# Minibinder mutations against cytidine deaminase

The target was cytidine deaminase: MTRAADVDWTLLRATARNAMERAYVPYSTFPVGAAAFTDDGRIVSGCNVENASYGLTLCAECSLVSDLVMGGGGRLVAFVCVDGNGDTLMPCGRCRQLLYEHSAEGMLLETVSGFKTIDEVIPDAFGPRQLDAYRASQNVPGES

The starting minibinder was: GLSEEALIKMRNALTEIAKKNGDGKVSIKDIDEAYKKFEKDYNKISVKLMFSAIRHQARARRADKVDIAAIRKMFDDYIAELNR

Predicted structure:
């Protein structure tokens, strides 16, 4: 389990801010950048990419997860996202699900109210662990 | 975390490597050699993470070298975060 003291949050925030500077936000002028460390010692990042049809806008977390997978996969252990002022933001509900999918157990997020685990940010989530538990229950005759 | 003094020393060391190379770039091999040197002088976890972020610049661009301007910006951004 990753401890908050072992994470270089200054580096993560700096990386997220660098990503935020590259955001495509001609409609809202509200740039967001995100950064995360992986369990194998990599850093990944992303920025929001707006579309004139707002429903097609991609959150910073979307390109971050794409960066993770393109770089060989792995799991996220620490995450932060920032706005144009460098101030910490919370991921939206859709993006919390995206992060959960790729999260290591005990993944930490920096939030406006302190450090939280992914399970605290999206409690009772549905994801791979829950699917695995269901499939395991289907293979144990007469016990479920 | 890394102190401002440590960040400036690392930034300057990599800048000198780029000057010696003559193309304003730093190879992955150069980055790994610098990493081994600095992990002896500073917090190992912090140095590892910083140099992993530097290597990511090359990997994200599918390149075997990184422009020193990009590397210097990473250090300067970190220093700016320390002083917020």
């Amino acid at each position: 389990m990753t401890r908050a003291a072992d994470v270089d949050w200054t580096l993560l925030r700096a990386t997220a801010r660098n990503a935020m500077e590259r955001a495509y936000v001609p409609y809202s002028t509200f740039p967001v950048g995100a950064a995360a460390f992986t369990d194998d010692g990599r850093i990944v990042s992303g920025c929001n990419v707006e579309n004139a049809s707002y429903g097609l806008t991609l959150c910073a977390e979307c390109s971050l997860v794409s960066d993770l997978v393109m770089g060989g996969g792995g799991r996220l252990v620490a995450f932060v996202c920032v706005d144009g002022n460098g101030d910490t933001l919370m991921p939206c509900g859709r993006c919390r699900q995206l992060l959960y999918e790729h999260s290591a157990e005990g993944m930490l997020l920096e939030t406006v109210s302190g450090f939280k685990t992914i399970d605290e940010v999206i409690p009772d989530a549905f994801g791979p662990r829950q699917l695995d538990a269901y499939r395991a229950s289907q293979n144990v005759p007469g016990e479920s | 975390g890394l102190s401002e003094e440590a960040l400036i020393k690392m930034r300057n060391a990599l800048t000198e490597i780029a000057k010696k190379n003559g193309d304003g770039k730093v190879s992955i091999k150069d980055i790994d050699e610098a990493y081994k040197k600095f992990e002896k002088d500073y917090n190992k976890i912090s140095v590892k993470l910083m140099f992993s972020a530097i290597r990511h610049q090359a990997r994200a661009r599918r390149a075997d070298k990184v422009d020193i301007a990009a590397i210097r910006k990473m250090f300067d951004d970190y220093i700016a975060e320390l002083n917020r």

All structures and effects described here were computed, and none was measured in an experiment.

## Contacts along binder helices 3 and 4

Step 1 was p.Glu81Tyr/p.Arg84Tyr. The binder's Glu81, on helix 4, had lain against target Arg13 and Ala14, forming a salt bridge with Arg13. Its Arg84, in the terminal loop, had paired with target Asp87, hydrogen-bonded to the Asn85 backbone and touched Gly86, though near the like-charged Arg17. The predicted verdict was detrimental. No reliable bound structure emerged, perhaps because neutral tyrosines could replace neither salt bridge.

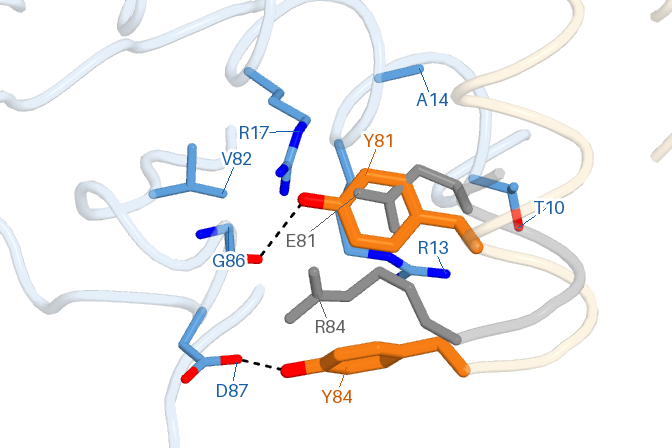
Binder p.Glu81Tyr/p.Arg84Tyr near target Arg13, Arg17 and Asp87, with old side chains gray, new ones orange and target residues blue. The close-ups each come from a single predicted structure, whose polar contacts are dashed; only those that persist from model to model count as bonds in the text.

Step 2, p.Ile45His/p.Arg59Glu, changed two helix 3 residues that had only grazed the target, Ile45 at Asp6 and Arg59 at Arg42. On this prediction, binding would be about the same, so the starting sequence remained the working design. His45 still brushed Asp6 and Glu59 found no lasting partner, suggesting that both positions were peripheral.

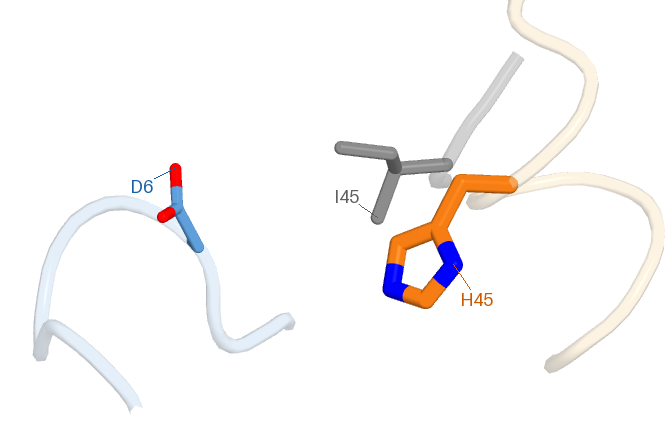
Binder p.Ile45His beside target Asp6.

Step 3 was p.Met50Leu/p.His56Tyr, both on helix 3. Met50 had rested against target Leu11, while His56 had touched target Ile43 and hydrogen-bonded to its backbone and to Asp67. For predicted binding, the pair was detrimental. The binder could not be placed with confidence. Tyrosine may have been too long for histidine's polar contacts, although a cost from Leu50 could not be excluded.

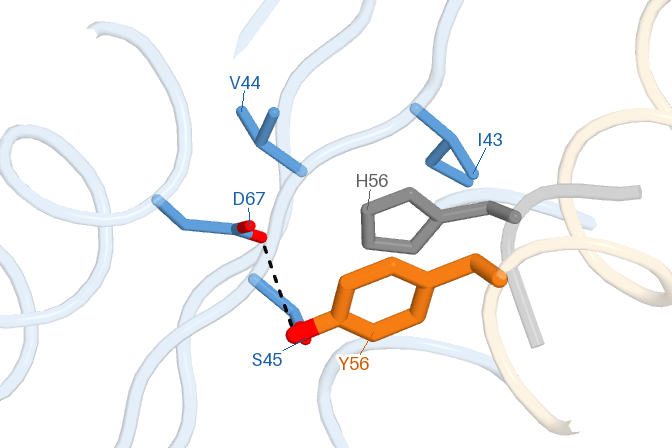
Binder p.His56Tyr near target Ile43, Ser45 and Asp67.

In step 4, p.Leu49Phe/p.Glu81Asp, binder Leu49 had been contacting target Phe37 from helix 3, and Glu81 had been paired with target Arg13. The mutations greatly weakened predicted binding and left no dependable pose. Aspartate kept the charge but, being one methylene shorter, might have fallen short of Arg13. The bulkier Phe49 might also have crowded its site.

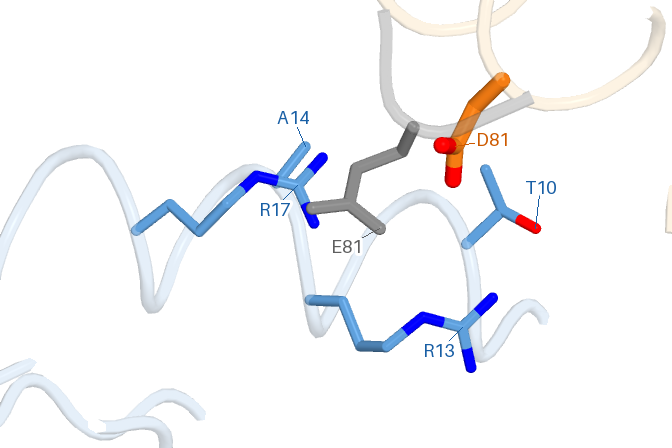
Binder p.Glu81Asp near target Thr10, Arg13 and Arg17.

Step 5 was p.Gly24Asp/p.Tyr78Ile. Gly24 sat in a binder loop with no persistent target contact, whereas Tyr78, on helix 4, had covered target Asp8, Thr10 and Leu11 and hydrogen-bonded to Asp8. The computed verdict was strongly detrimental, with no credible bound arrangement. Isoleucine lacked both the ring and the hydroxyl, a plausible cause, but replacing a loop glycine could also have strained the binder's fold.

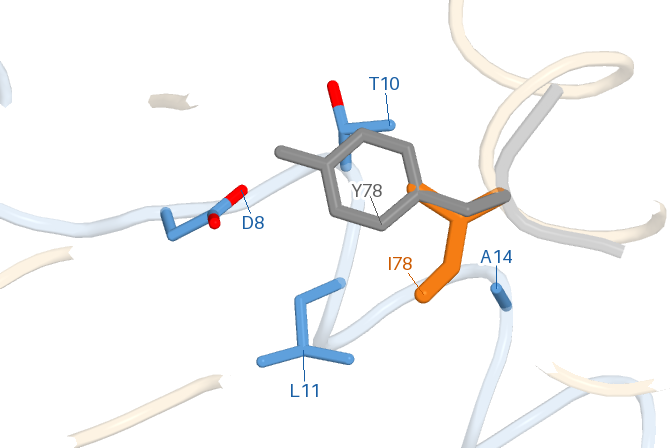
Binder p.Tyr78Ile near target Asp8, Thr10 and Leu11.

## Around target Leu11, Ile43 and Phe37

Step 6 was p.Tyr35Glu/p.Ala53Val. Tyr35, on binder helix 2, had no regular target partner, and Ala53, on helix 3, had nestled against target Leu11 and Ile43. On this prediction, binding would be stronger, and the variant became the working design. Val53 touched the same two residues, while Glu35 stayed off the interface. Binder Met74 gained contact with target Asn18, though Tyr78 lay less closely against Asp8 and Arg59 approached target Arg42. Valine's extra methyl groups probably filled the hydrophobic patch better, but it was never tested apart from Glu35.

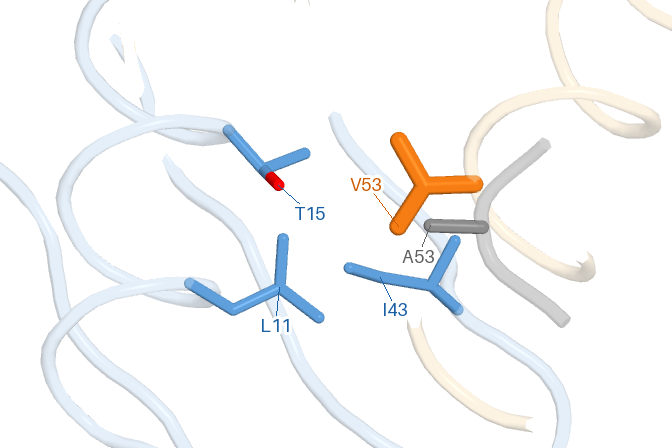
Binder p.Ala53Val near target Leu11, Thr15 and Ile43.

Step 7 was p.Leu49Ile/p.Asp77Met. Leu49 had touched target Phe37, and Asp77, on helix 4, had hydrogen-bonded to target Asn18 while sitting near the like-charged Glu21. As far as modelled binding went, the pair was detrimental. Ile49 kept the Phe37 contact, Met77 lay against target Arg17 and Asn18, and binder Met74 reached target Ala14. The lost hydrogen bond may have mattered more than the added packing and the relief of charge repulsion.

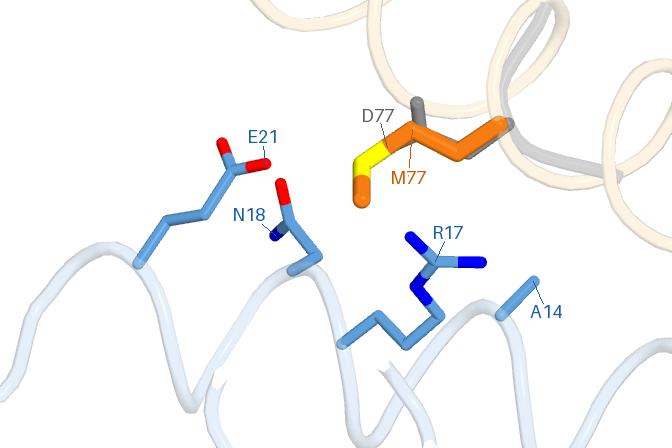
Binder p.Asp77Met near target Arg17, Asn18 and Glu21.

Step 8 was p.His56Asp/p.Leu82Ile. His56 had contacted target Ile43 and hydrogen-bonded to Asp67, and Leu82, on helix 4, had leaned on target Thr10. The mutations sharply weakened predicted binding. Asp56 put a negative charge beside Asp67, and Ile82 only skimmed Thr10. Binder Val53 also lost target Leu11, and Arg84 lost its bond to the Asn85 backbone. Replacing a hydrogen bond with a repulsion between carboxylates was the likeliest cause.

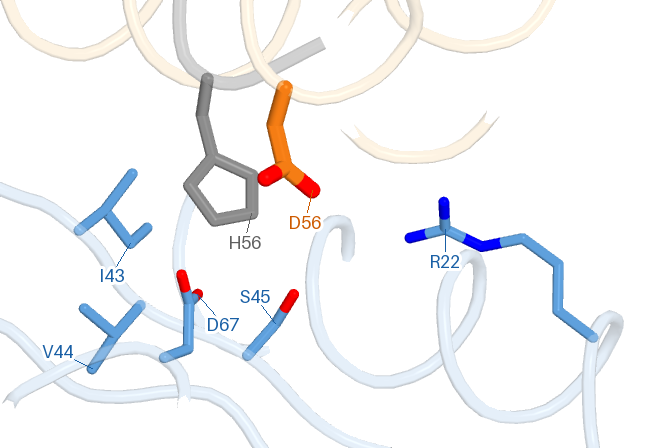
Binder p.His56Asp near target Ile43, Ser45 and Asp67.

Step 9, p.Tyr78Gly/p.Glu81Pro, replaced the tyrosine bonded to target Asp8 and the glutamate paired with target Arg13, both of which had also touched Thr10. The predicted verdict was severely detrimental, and no trustworthy complex was obtained. Besides removing those contacts, the mutations may have disrupted helix 4, since glycine is very flexible and proline cannot donate a backbone hydrogen bond.

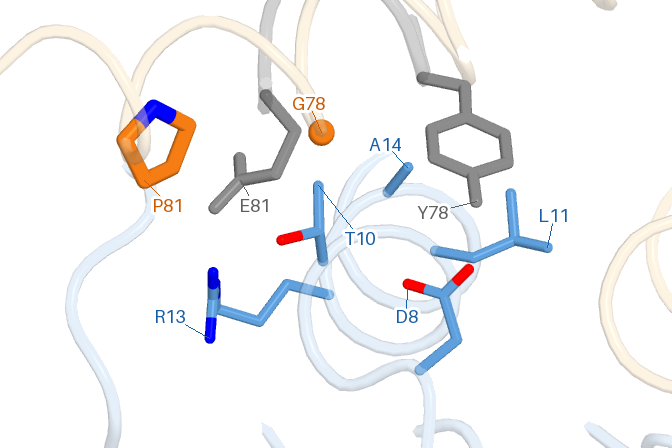
Binder p.Tyr78Gly/p.Glu81Pro near target Asp8, Thr10, Leu11 and Arg13.

Step 10 was p.Leu49Gln/p.Ile54Val, both on helix 3. Leu49 had lain against target Phe37, and Ile54 had made no consistent target contact. On this prediction, binding would be much stronger, and this became the working design. Gln49 retained Phe37 and added hydrogen bonds to the backbone of target Asp6 and Asp8, while Val54 stayed clear of the target. Binder Met50, Met74 and Tyr78 also settled against target Leu11, Ala14 and Asp8, respectively. Glutamine probably suited the site because its stem could cover the aromatic ring while its amide reached exposed backbone, although Val54 may have contributed indirectly.

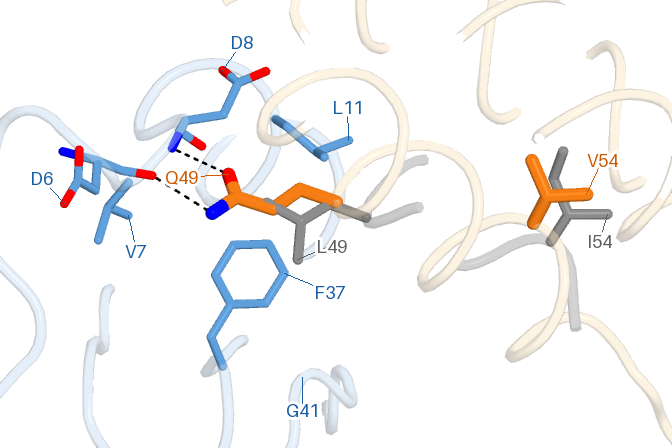
Binder p.Leu49Gln/p.Ile54Val with target Asp6, Asp8 and Phe37.

## Polar contacts from target Asp67 to Arg13 and Asp87

Step 11 was p.His56Phe/p.Glu81Asn. His56 had held its hydrogen bond to target Asp67 and its contact with Ile43, and Glu81 its salt bridge to target Arg13. For predicted binding, the pair was highly detrimental. The model found no convincing placement. Phenylalanine offered no hydrogen-bond donor and asparagine no charge, so two polar anchors were presumably lost together.

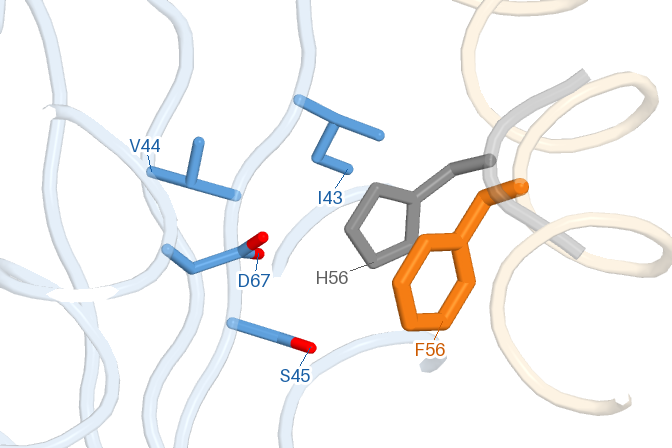
Binder p.His56Phe near target Ile43, Ser45 and Asp67.

Step 12, p.Lys73Arg/p.Glu81Met, changed two helix 4 residues that had formed salt bridges, Lys73 with target Glu21 and Glu81 with target Arg13. The mutations weakened predicted binding. Arg73 preserved its bridge, whereas Met81 spread across target Thr10, Arg13, Ala14 and Arg17 without a charge to pair. Binder Asp77 lost its bond to Asn18, and Met74 lost Ala14. Broader nonpolar contact at position 81 apparently did not compensate for the missing carboxylate.

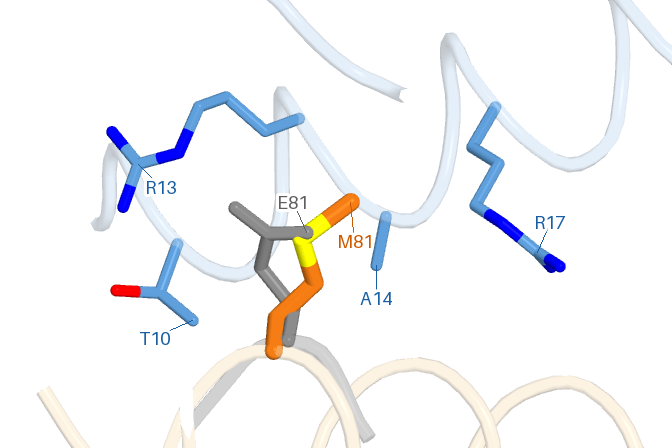
Binder p.Glu81Met with target Thr10, Arg13, Ala14 and Arg17.

Step 13 was p.Met50His/p.Arg84Lys. Met50 had touched target Leu11, and Arg84 had paired with target Asp87 while hydrogen-bonding to the Asn85 and Gly86 backbone. The computed verdict was detrimental. His50 still met Leu11, but Lys84 kept only the unfavorable proximity to target Arg17, and binder Met74 slipped off Ala14. Positive charge alone seemed insufficient, probably because arginine's broad guanidinium group could engage several acceptors at once. The more polar His50 may have added to the loss.

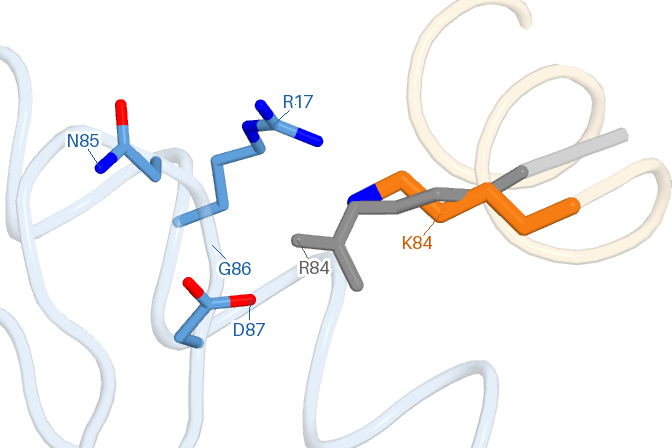
Binder p.Arg84Lys near target Arg17, Asn85, Gly86 and Asp87.

Step 14 was p.Tyr78Val/p.Glu81Tyr. Tyr78 had bonded to target Asp8 and covered Thr10 and Leu11, while Glu81 had paired with target Arg13. On this prediction, binding would be weaker. Val78 touched Leu11 and Ala14, and Tyr81 lay along Arg13, Ala14 and Arg17 and hydrogen-bonded to the Gly86 backbone. Binder Ile45 gained contact with target Asp6. These additions evidently did not repay the lost Asp8 bond and Arg13 bridge, or the bond from binder Asp77 to Asn18, which also disappeared.

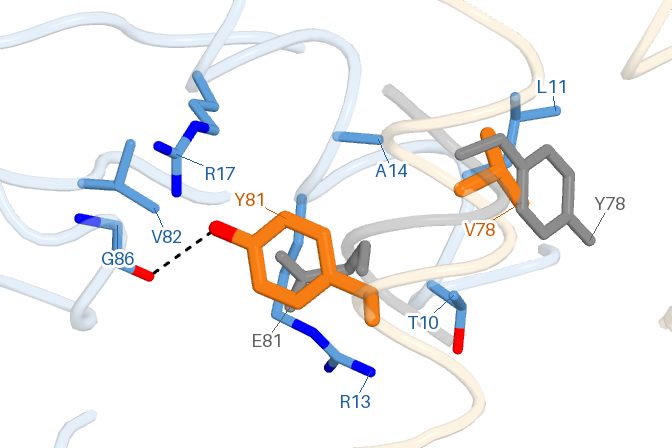
Binder p.Tyr78Val/p.Glu81Tyr with target Leu11, Arg13, Arg17 and Gly86.

## Near the target's N-terminus and the interface rim

Step 15 was p.Ile45Met/p.Gln49Met. Ile45 had lightly brushed target Asp6, and Gln49 had touched Phe37 while bonding to the Asp6 and Asp8 backbone. As far as predicted binding went, the pair was detrimental. Met45 made no lasting contact, and Met49 kept only Phe37. Methionine has roughly glutamine's reach but no amide, which supported the inference that the backbone hydrogen bonds mattered at position 49.

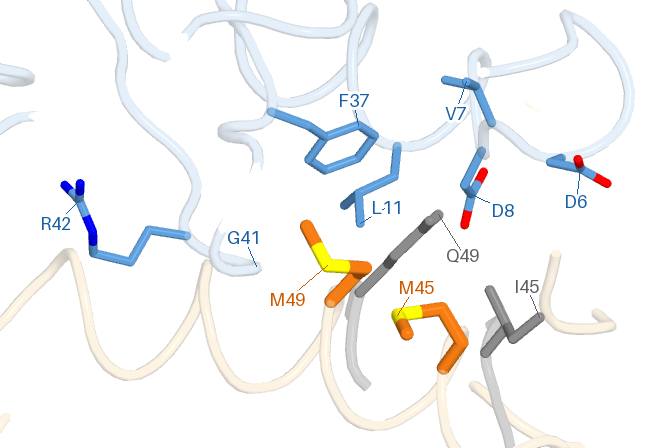
Binder p.Ile45Met/p.Gln49Met near target Asp6, Asp8 and Phe37.

Step 16, p.Lys48Arg/p.Arg59His, changed two helix 3 residues that had no stable target contacts in the working design. The mutations strengthened predicted binding and were carried forward. Neither new side chain engaged the target. Binder Ile45 moved against target Asp6, while Tyr78 lost its close packing with Asp8 but kept the hydrogen bond. The contacts did not explain the gain.

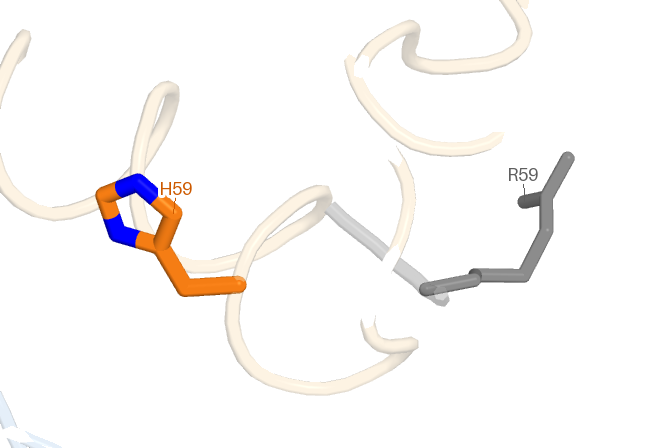
Binder p.Arg59His, with the old binder laid onto the new pose and no target residue close enough to draw.

Step 17 was p.Tyr78Arg/p.Glu81Ile. Tyr78 had bonded to target Asp8 and rested on Thr10 and Leu11, and Glu81 had touched Thr10 and paired with Arg13. The predicted verdict was strongly detrimental. Arg78 formed a salt bridge with Asp8 but gave up Leu11, and Ile81 touched only Thr10. The binder shifted, and its Ser52 traded hydrogen bonds to the target Gly41 and Ile43 backbone for packing against Arg42 and Ile43. The new bridge apparently could not offset these losses.

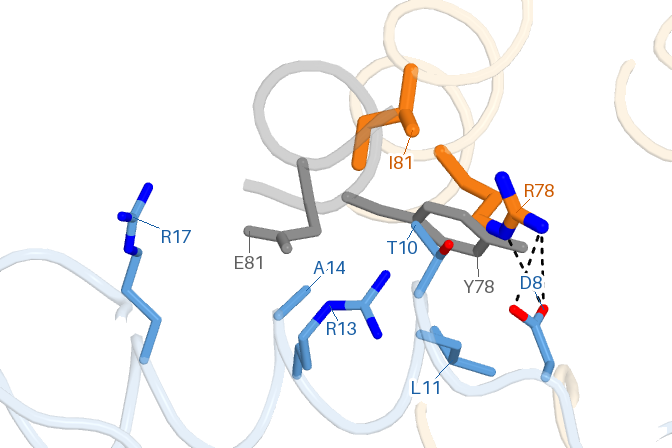
Binder p.Tyr78Arg/p.Glu81Ile with target Asp8, Thr10, Leu11 and Arg13.

Step 18 was p.Glu39Ala/p.His59Glu. Neither Glu39, on binder helix 2, nor His59 had been in regular contact with the target. On this prediction, binding would be essentially no different, and the working design was kept. Both replacements stayed off the interface, although binder Ser52 lost its bond to the Ile43 backbone. As in step 2, glutamate seemed tolerated at position 59.

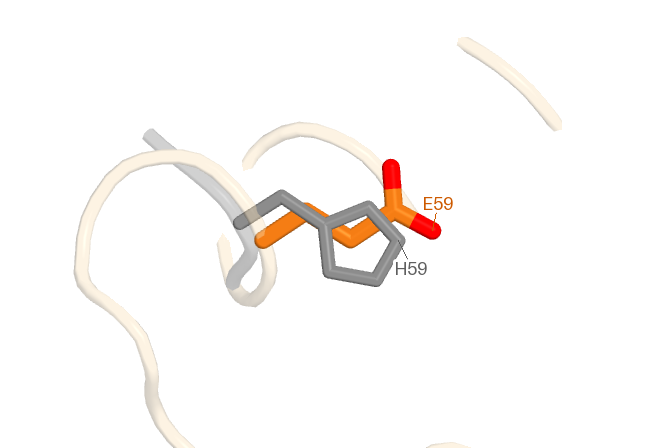
Binder p.His59Glu, with no target residue close enough to draw.

## The complete interface

The best design came from step 16 and carried p.Tyr35Glu/p.Lys48Arg/p.Leu49Gln/p.Ala53Val/p.Ile54Val/p.Arg59His. It was predicted to bind far better than the starting design, with a confidently modelled interface.

Its sequence was: GLSEEALIKMRNALTEIAKKNGDGKVSIKDIDEAEKKFEKDYNKISVRQMFSVVRHQAHARRADKVDIAAIRKMFDDYIAELNR

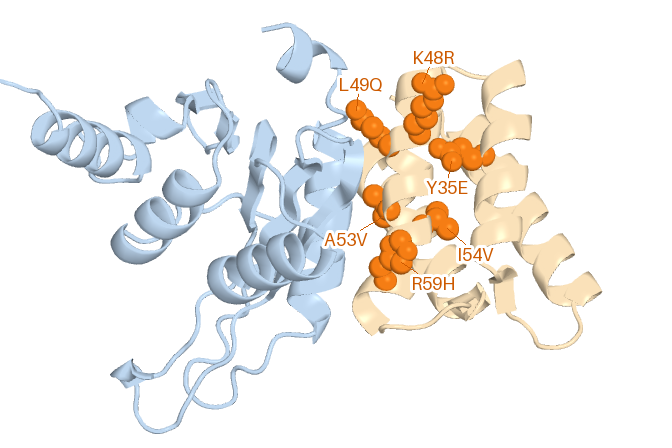
The whole final complex, with the target pale blue, the binder pale orange and side chains that differ from the start as orange spheres.

Because mutations came in pairs, individual preferences remained inferences. On binder helix 3, the predictions favored compact hydrophobic cover for target Leu11 and Ile43, supplied by Val53 and Met50. Around it they favored polar groups with the right reach: Gln49 for the Asp6 and Asp8 backbone beside Phe37, and His56 for Asp67. Ser52, never mutated, bonded to the Gly41 and Ile43 backbone.

On helix 4 and the terminal loop, they favored Tyr78 for both target Asp8 and Leu11, Glu81 for Arg13, Asp77 for Asn18, and Arg84 for Asp87 and the neighboring backbone. A positive residue at 73 paired with target Glu21, while Met74 and Leu82 added packing along the target helix.

The predictions argued against an acid facing Asp67, larger aromatic rings at 56, shorter side chains at 81 or 84, and probably glycine or proline within helix 4. Most consistently, they disfavored trading a hydrogen bond or salt bridge for nonpolar contact, even when the new side chain touched more of the target.